How can a binder cover exposed hydrophobic side chains while also satisfying the acidic and polar groups beside them? That is the problem at this helix-and-loop site on a putative antitoxin of the TIGR02293 family from Piscirickettsiaceae.

Target: MGTVIDTSVWSVADIPRGGLRLLNEVERGFKHSTLKRVAEYSGVSQQSLIESLGLNRSTYNRRASVGRLNQDESDRLYRFTEVLSSAIELFEGDKLAAKNWLQSPVKGLGDRAPIDLIKTQAGSEMVLRLIGRLEDGVFT

Starting nanobody (VHH): QVQLVETGGGLVQPGGSLRLSCTASGFTLIDRVVTWYRQAPGKQRELVAVILKGGIITNYTDSVRGRFTISRDNTKNMVYLQMNSLKPEDTAVYYCNVRKLDSWGQGTQVTVSS

Predicted complex (target, then binder):
């Protein structure tokens, strides 16, 4: 008997995929362990992800005793998770290819790696728009 | 029946070149993301290069960037990996893969040794 198991980053990291549940969870702050789960899913190290999100490493480490990230940290992690999910879809489920692309210089992003642009919402939106163009086969 | 076959491996001296081919039967490669992986003895399989559907967008792992080129020939239903400036560290079995179909070839051995 076969079972369909949701292995998406959303399910694995226990992040609500939208709506009021997502909003409430971001406002409360994601569980501190959420960043580790996203990192493990993506293959990007925890330290690299903390740096790419622009999080303060000492503050993040102290959050472990509280058990939750704050709202800003959670919103940044959500934006990375959106980019990660979209990149995996672009590579048709190949997480290694997606990770490699996220860490590689990309011409459409001024030869910067997508993971280096996710510190800001504007950068994350640039990356998501590029992924959308690549999925549609539209190139400029 | 869906099948991928890698060819073009061999023994080559450091600094040499090889071109690997990935051929498909039972489906077309043009509509697929195609990935080259390699595996050295005792090591995990690692990404080498990827080409998106449509054939324009490519990416590479850092250790081969600038030396390897992935391409496709739609008229022959083939994907290629041109490997230049080969190093002993490139010694491995090379596999092509279409992840969406969970389809792998048997691999082709590349050995770089003086």
């Amino acid at each position: 008997m076969g079972t369909v198991i949701d292995t998406s980053v959303w399910s694995v990291a226990d992040i609500p995929r939208g709506g009021l549940r997502l909003l409430n969870e971001v406002e409360r702050g994601f569980k501190h362990s959420t960043l580790k789960r996203v990192a493990e899913y993506s293959g990007v190290s925890q330290q690299s992800l903390i740096e790419s999100l622009g999080l303060n490493r000492s503050t993040y480490n102290r959050r472990a005793s509280v058990g939750r990230l704050n709202q800003d940290e959670s919103d940044r992690l959500y934006r990375f998770t959106e980019v990660l999910s979209s990149a995996i879809e672009l590579f048709e489920g190949d997480k290694l290819a997606a990770k490699n692309w996220l860490q590689s210089p990309v011409k459409g992003l001024g030869d910067r790696a997508p993971i280096d642009l996710i510190k800001t919402q504007a950068g994350s939106e640039m990356v998501l728009r590029l992924i959308g163009r690549l999925e549609d086969g539209v190139f400029t | 029946q869906v099948q991928l076959v890698e060819t073009g491996g061999g023994l080559v001296q450091p600094g040499g070149s090889l071109r690997l081919s990935c051929t498909a039967s039972g489906f077309t490669l043009i509509d697929r993301v195609v990935t080259w992986y390699r595996q050295a003895p005792g090591k995990q399989r690692e990404l080498v290069a990827v080409i998106l559907k449509g054939g324009i967008i490519t990416n590479y792992t850092d250790s081969v960037r600038g030396r390897f080129t992935i391409s496709r020939d739609n008229t022959k239903n083939m994907v290629y990996l041109q490997m230049n400036s080969l190093k002993p560290e490139d010694t491995a079995v090379y596999y092509c893969n279409v992840r969406k179909l969970d389809s792998w070839g048997q691999g082709t051995q590349v050995t770089v040794s003086s």

Every structure and binding effect here comes from a computational model's assessment of the interface, not from measurement. Numbering is sequential along each chain, and all changes are in the binder.

## Variant 1

The starting nanobody has no reliable placement on the target. What does R32H/I56A, in CDR1 and CDR2, do?

It is predicted to bind far better and becomes the current lead. H32 grazes target E92, and A56 rests against target F139. Smaller side chains may let the loops settle, but neither change can be credited alone.

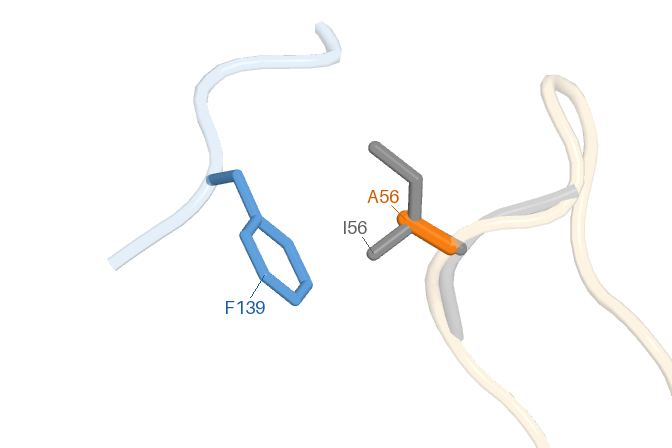
I56A beside target F139, with the old side chain gray, the new orange and target residues blue. Only one of the repeated predictions is pictured each time, with dashes for its possible hydrogen bonds; some don't hold up in repeat predictions, and the text doesn't count them.

## Variant 2

Binder T35 in CDR1 brushes target D94, while N59 in CDR2 hydrogen-bonds to target N100 and S104. What follows from T35G/N59S?

The pair is predicted to impair binding greatly, and no dependable complex emerges. Serine may be too short for those bonds, or glycine may loosen the backbone.

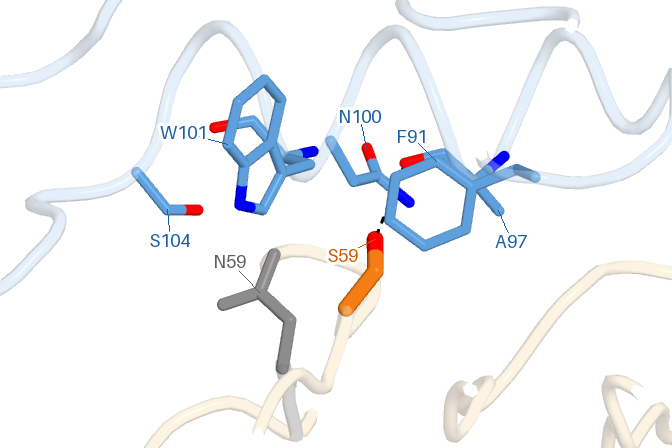
N59S near target N100, W101 and S104.

## Variant 3

Binder H32 grazes target E92, and V50 in CDR2 lies against target F91 and A97. How does H32Y/V50T fare?

Predicted to bind better, it becomes the current lead. Y32 still only grazes E92, and T50 keeps F91 but loses A97, so the contacts do not explain the gain.

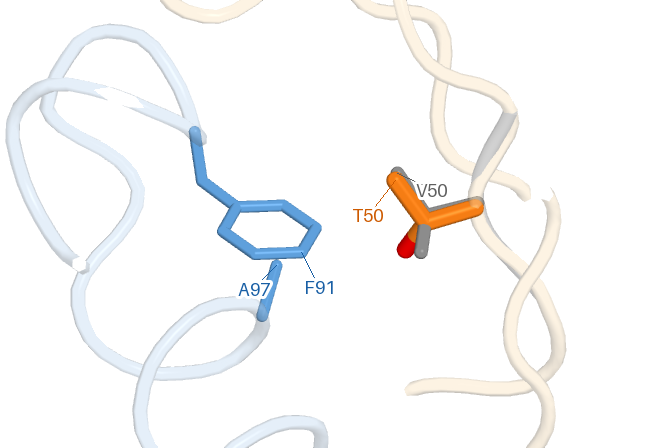
V50T beside target F91 and A97.

## Variant 4

Binder G54 in CDR2 has no lasting contact, while R99 in CDR3 forms a salt bridge with target D94. What about G54R/R99K?

This is predicted to improve binding, and both changes carry forward. R54 finds no steady partner, and K99 lies against target G93 and D94 without the salt bridge. Slimmer lysine may fit this loop better, or the added positive charge may suit the acidic patch.

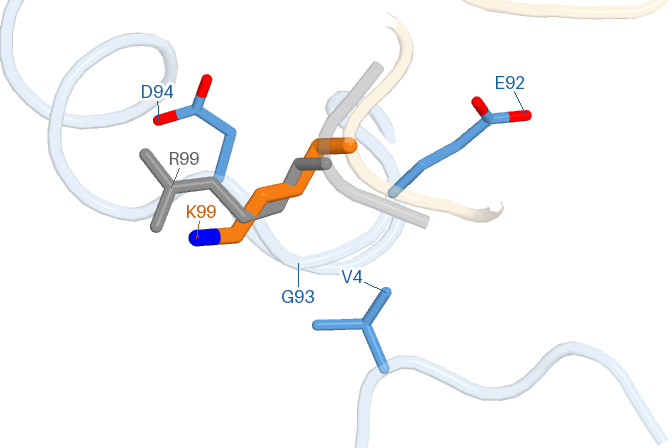
R99K near target E92, G93 and D94.

## Variant 5

Binder Y32 skims target E92, while N59 now sits against target W101 and hydrogen-bonds to S104. What does Y32K/N59A do?

It is predicted to bind far worse. K32 makes no stable contact, and A59 scarcely reaches target N100 and W101. Losing both packing and a hydrogen bond at 59 is a plausible cause.

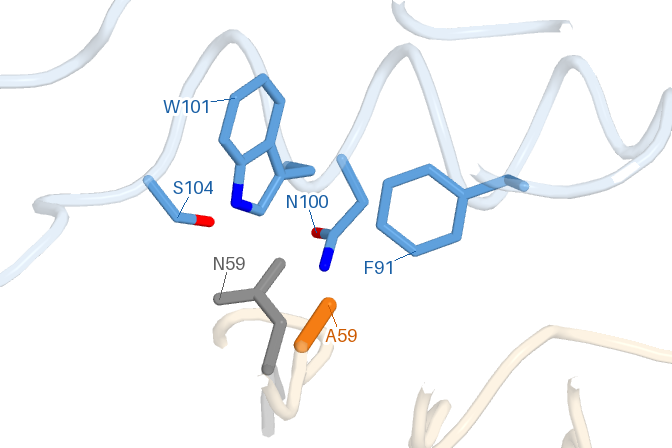
N59A near target N100, W101 and S104.

## Variant 6

Binder G55 in CDR2 has no steady partner, whereas N59 engages target W101 and S104. How does G55R/N59L compare?

Binding is predicted to be much worse. R55 meets target G137 and F139, hydrogen-bonding to the G137 backbone, and L59 contacts target F91, N100 and W101. Losses may outweigh these gains: the S104 bond, binder Y60's backbone bond to N100, and binder K99's contact with G93.

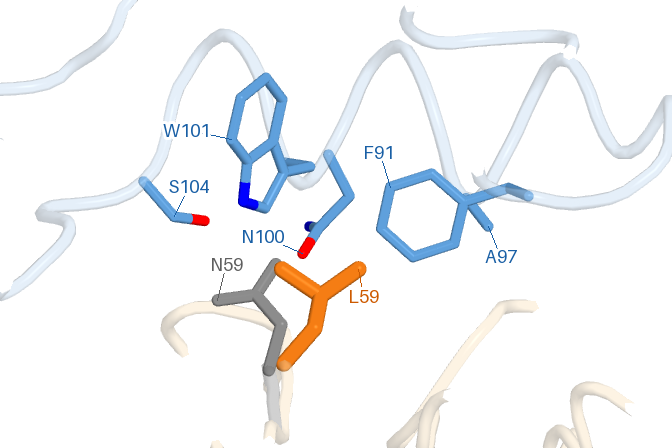
N59L near target F91, N100 and W101.

## Variant 7

With binder G55 again free and N59 against target W101 and S104, what comes of G55T/N59S?

It is predicted to impair binding severely. T55 gains no lasting contact. S59 keeps W101 but bonds to its backbone instead of S104, and binder I57 leaves target L134. The shorter side chain may shift how CDR2 sits.

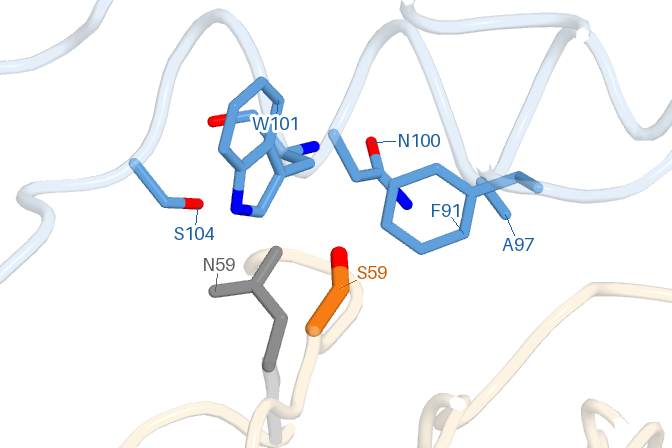
N59S beside target W101 and S104.

## Variant 8

Binder G55 lacks a partner, and N97 in CDR3 just reaches target D94. What is the effect of G55Q/N97T?

Predicted binding is about the same, so the current lead stays. Q55 contacts target G137 and hydrogen-bonds to the L134 backbone, while T97 loses D94. These effects may be small or may cancel.

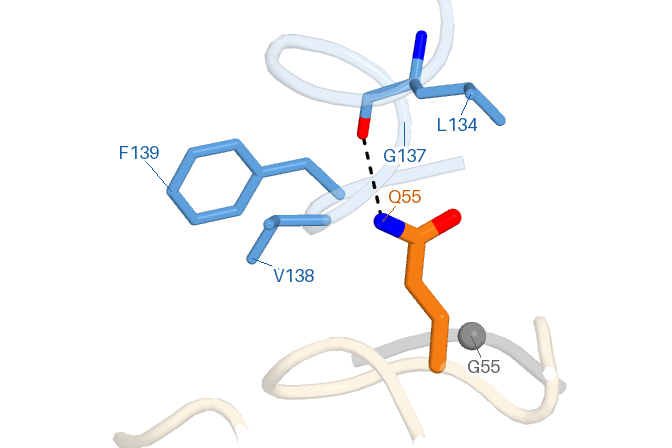
G55Q near target L134, G137 and F139.

## Variant 9

Binder K99 lies along target G93 and D94, while G55 is unengaged. How does G55F/K99L fare?

It is predicted to bind worse. F55 reaches target G137, but L99 keeps only D94. Removing a positive charge beside an acid may contribute, though the pair does not isolate it.

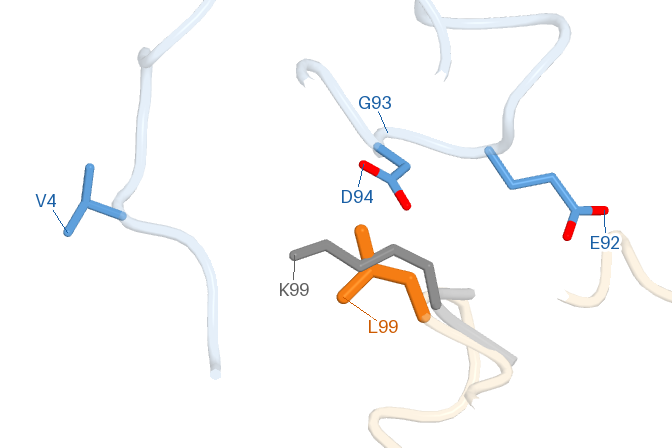
K99L near target E92, G93 and D94.

## Variant 10

Binder N59 touches target W101 and S104, and K99 touches target G93 and D94. What happens with N59K/K99S?

The variant is predicted to bind far worse and cannot be placed reliably. Lysine may be awkward to bury at 59, while serine offers little packing at 99.

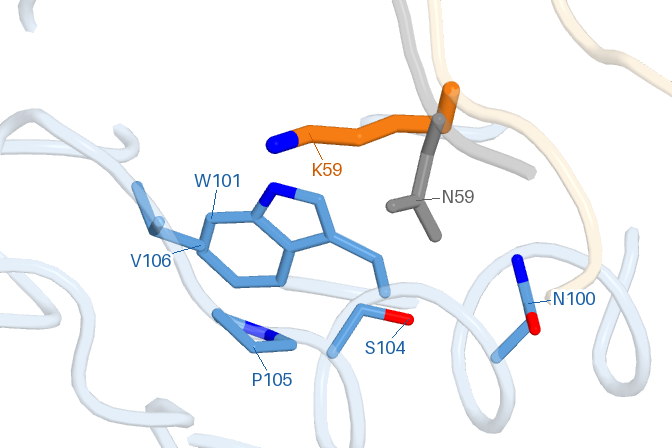
N59K near target W101, S104 and P105.

## Variant 11

Binder T50 rests on target F91, and G55 has no regular contact. What does T50V/G55L do?

Predicted binding hardly moves, and the current lead stands. V50 keeps F91, and L55 meets target G137. Binder T35 gains a hydrogen bond to D94, while binder L47 and I57 lose target L96 and L134, respectively. Position 50 seems to accept either similarly shaped side chain.

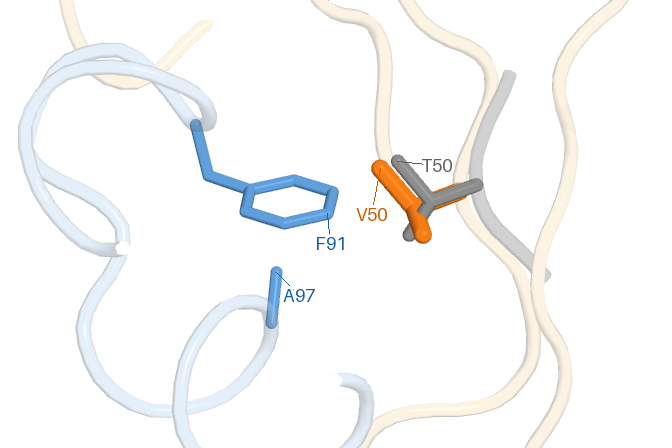
T50V beside target F91 and A97.

## Variant 12

What if N59I/K99F replaces the binder's asparagine at target W101 and S104 and its lysine at target G93 and D94?

It is predicted to bind about equally well and is not kept. I59 nestles against target F91, N100 and W101, and F99 covers G93 and D94. Nonpolar packing can apparently offset the lost hydrogen bond and charge, at least in this combination.

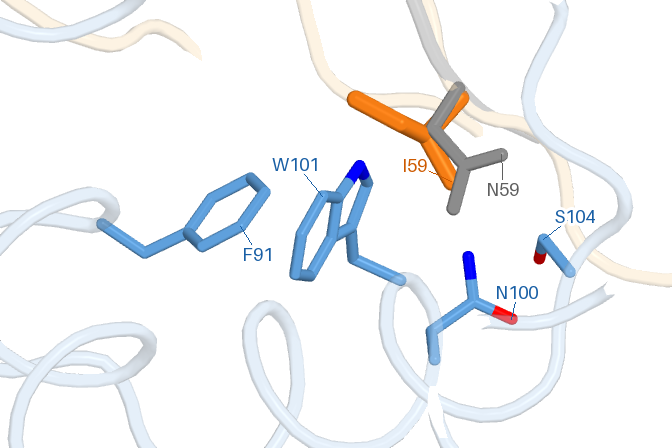
N59I near target F91, N100 and W101.

## Variant 13

Binder T35 brushes target D94, and L52 in CDR2 sits among target L90, F91 and L134. What follows from T35R/L52R?

It is predicted to impair binding sharply, leaving no trustworthy complex. A charge in that hydrophobic cluster is probably costly, although R35 could also crowd the interface.

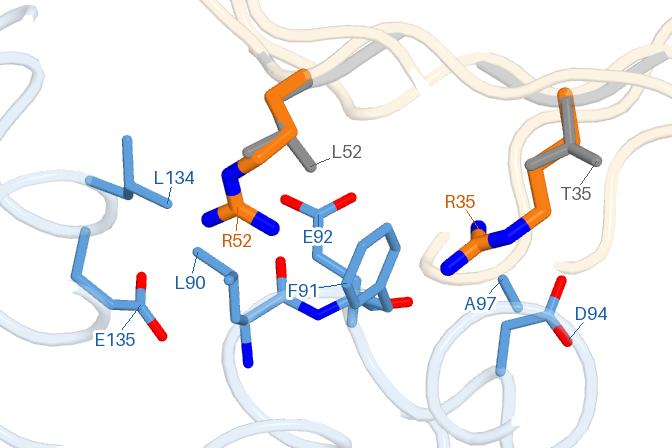
T35R/L52R laid onto the current lead's pose, near target L90, F91, D94 and L134.

## Variant 14

Binder I57 in CDR2 leans on target L134, and T35 skims target D94. How does T35S/I57A compare?

It is predicted to bind better and becomes the current lead. S35 and A57 touch those same partners only lightly, and binder K53 loses its salt bridge to target E92. The contacts leave this improvement unexplained.

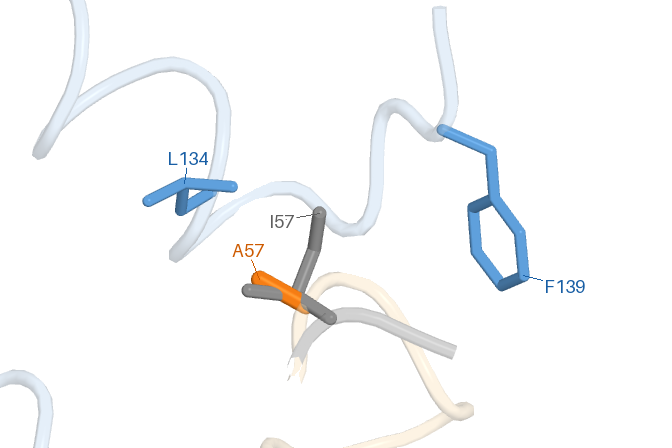
I57A beside target L134 and F139.

## Variant 15

Binder L52 contacts target L90, F91 and L134, and K99 contacts target G93 and D94. What does L52Y/K99R do?

It is predicted to bind much worse, with no reliable placement. Since earlier leads accommodate R99, the likelier cause is tyrosine's bulk and hydroxyl in the hydrophobic cluster.

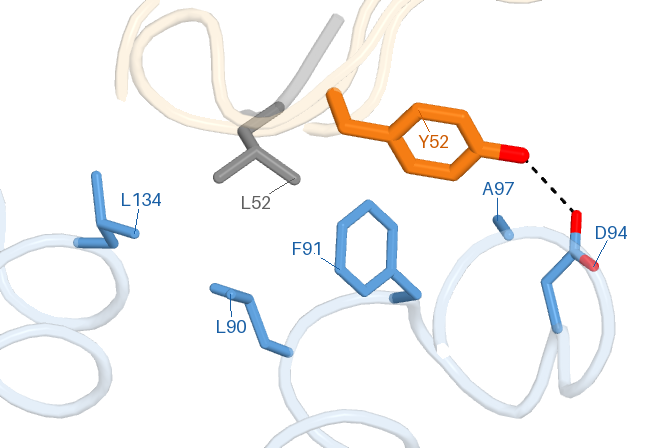
L52Y near target L90, F91 and L134.

## What the predictions favor

The best design is variant 14, which carries R32Y/T35S/V50T/G54R/I56A/I57A/R99K and is predicted to bind far better than the start.

Final nanobody: QVQLVETGGGLVQPGGSLRLSCTASGFTLIDYVVSWYRQAPGKQRELVATILKRGAATNYTDSVRGRFTISRDNTKNMVYLQMNSLKPEDTAVYYCNVKKLDSWGQGTQVTVSS

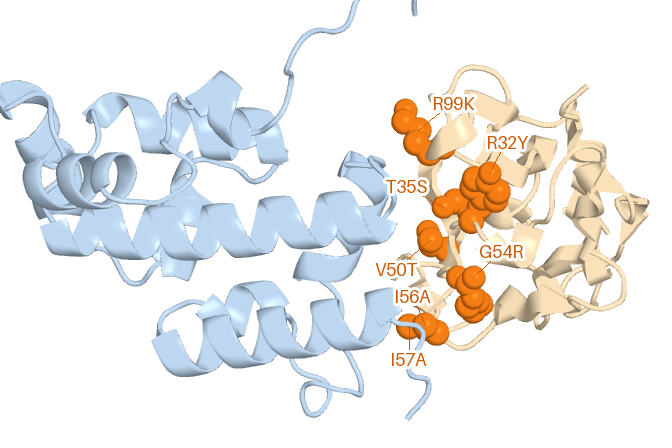
The final complex, with the target pale blue, the binder pale orange and changed side chains as orange spheres.

The predictions favor leucine at binder position 52 against target L90, F91 and L134, with a small branched residue at 50 beside F91. At 59 they favor asparagine, meeting target W101 and S104, and at 99 lysine, spanning target G93 and D94. Isoleucine and phenylalanine together are a comparable alternative at those two positions.

Unchanged binder residues complete the modelled interface. V33 and K100 meet target E92, Y37 hydrogen-bonds to target D94, L47 and the Y60 backbone engage target N100, and R65 reaches target S104 and P105.

Small residues at 56 and 57 accompany predicted gains, whereas extra contacts from 55 bring no evident benefit. Although every change is tested in a pair, the predictions argue against arginine or tyrosine at 52, glycine or arginine at 35, and alanine, serine, leucine or lysine at 59.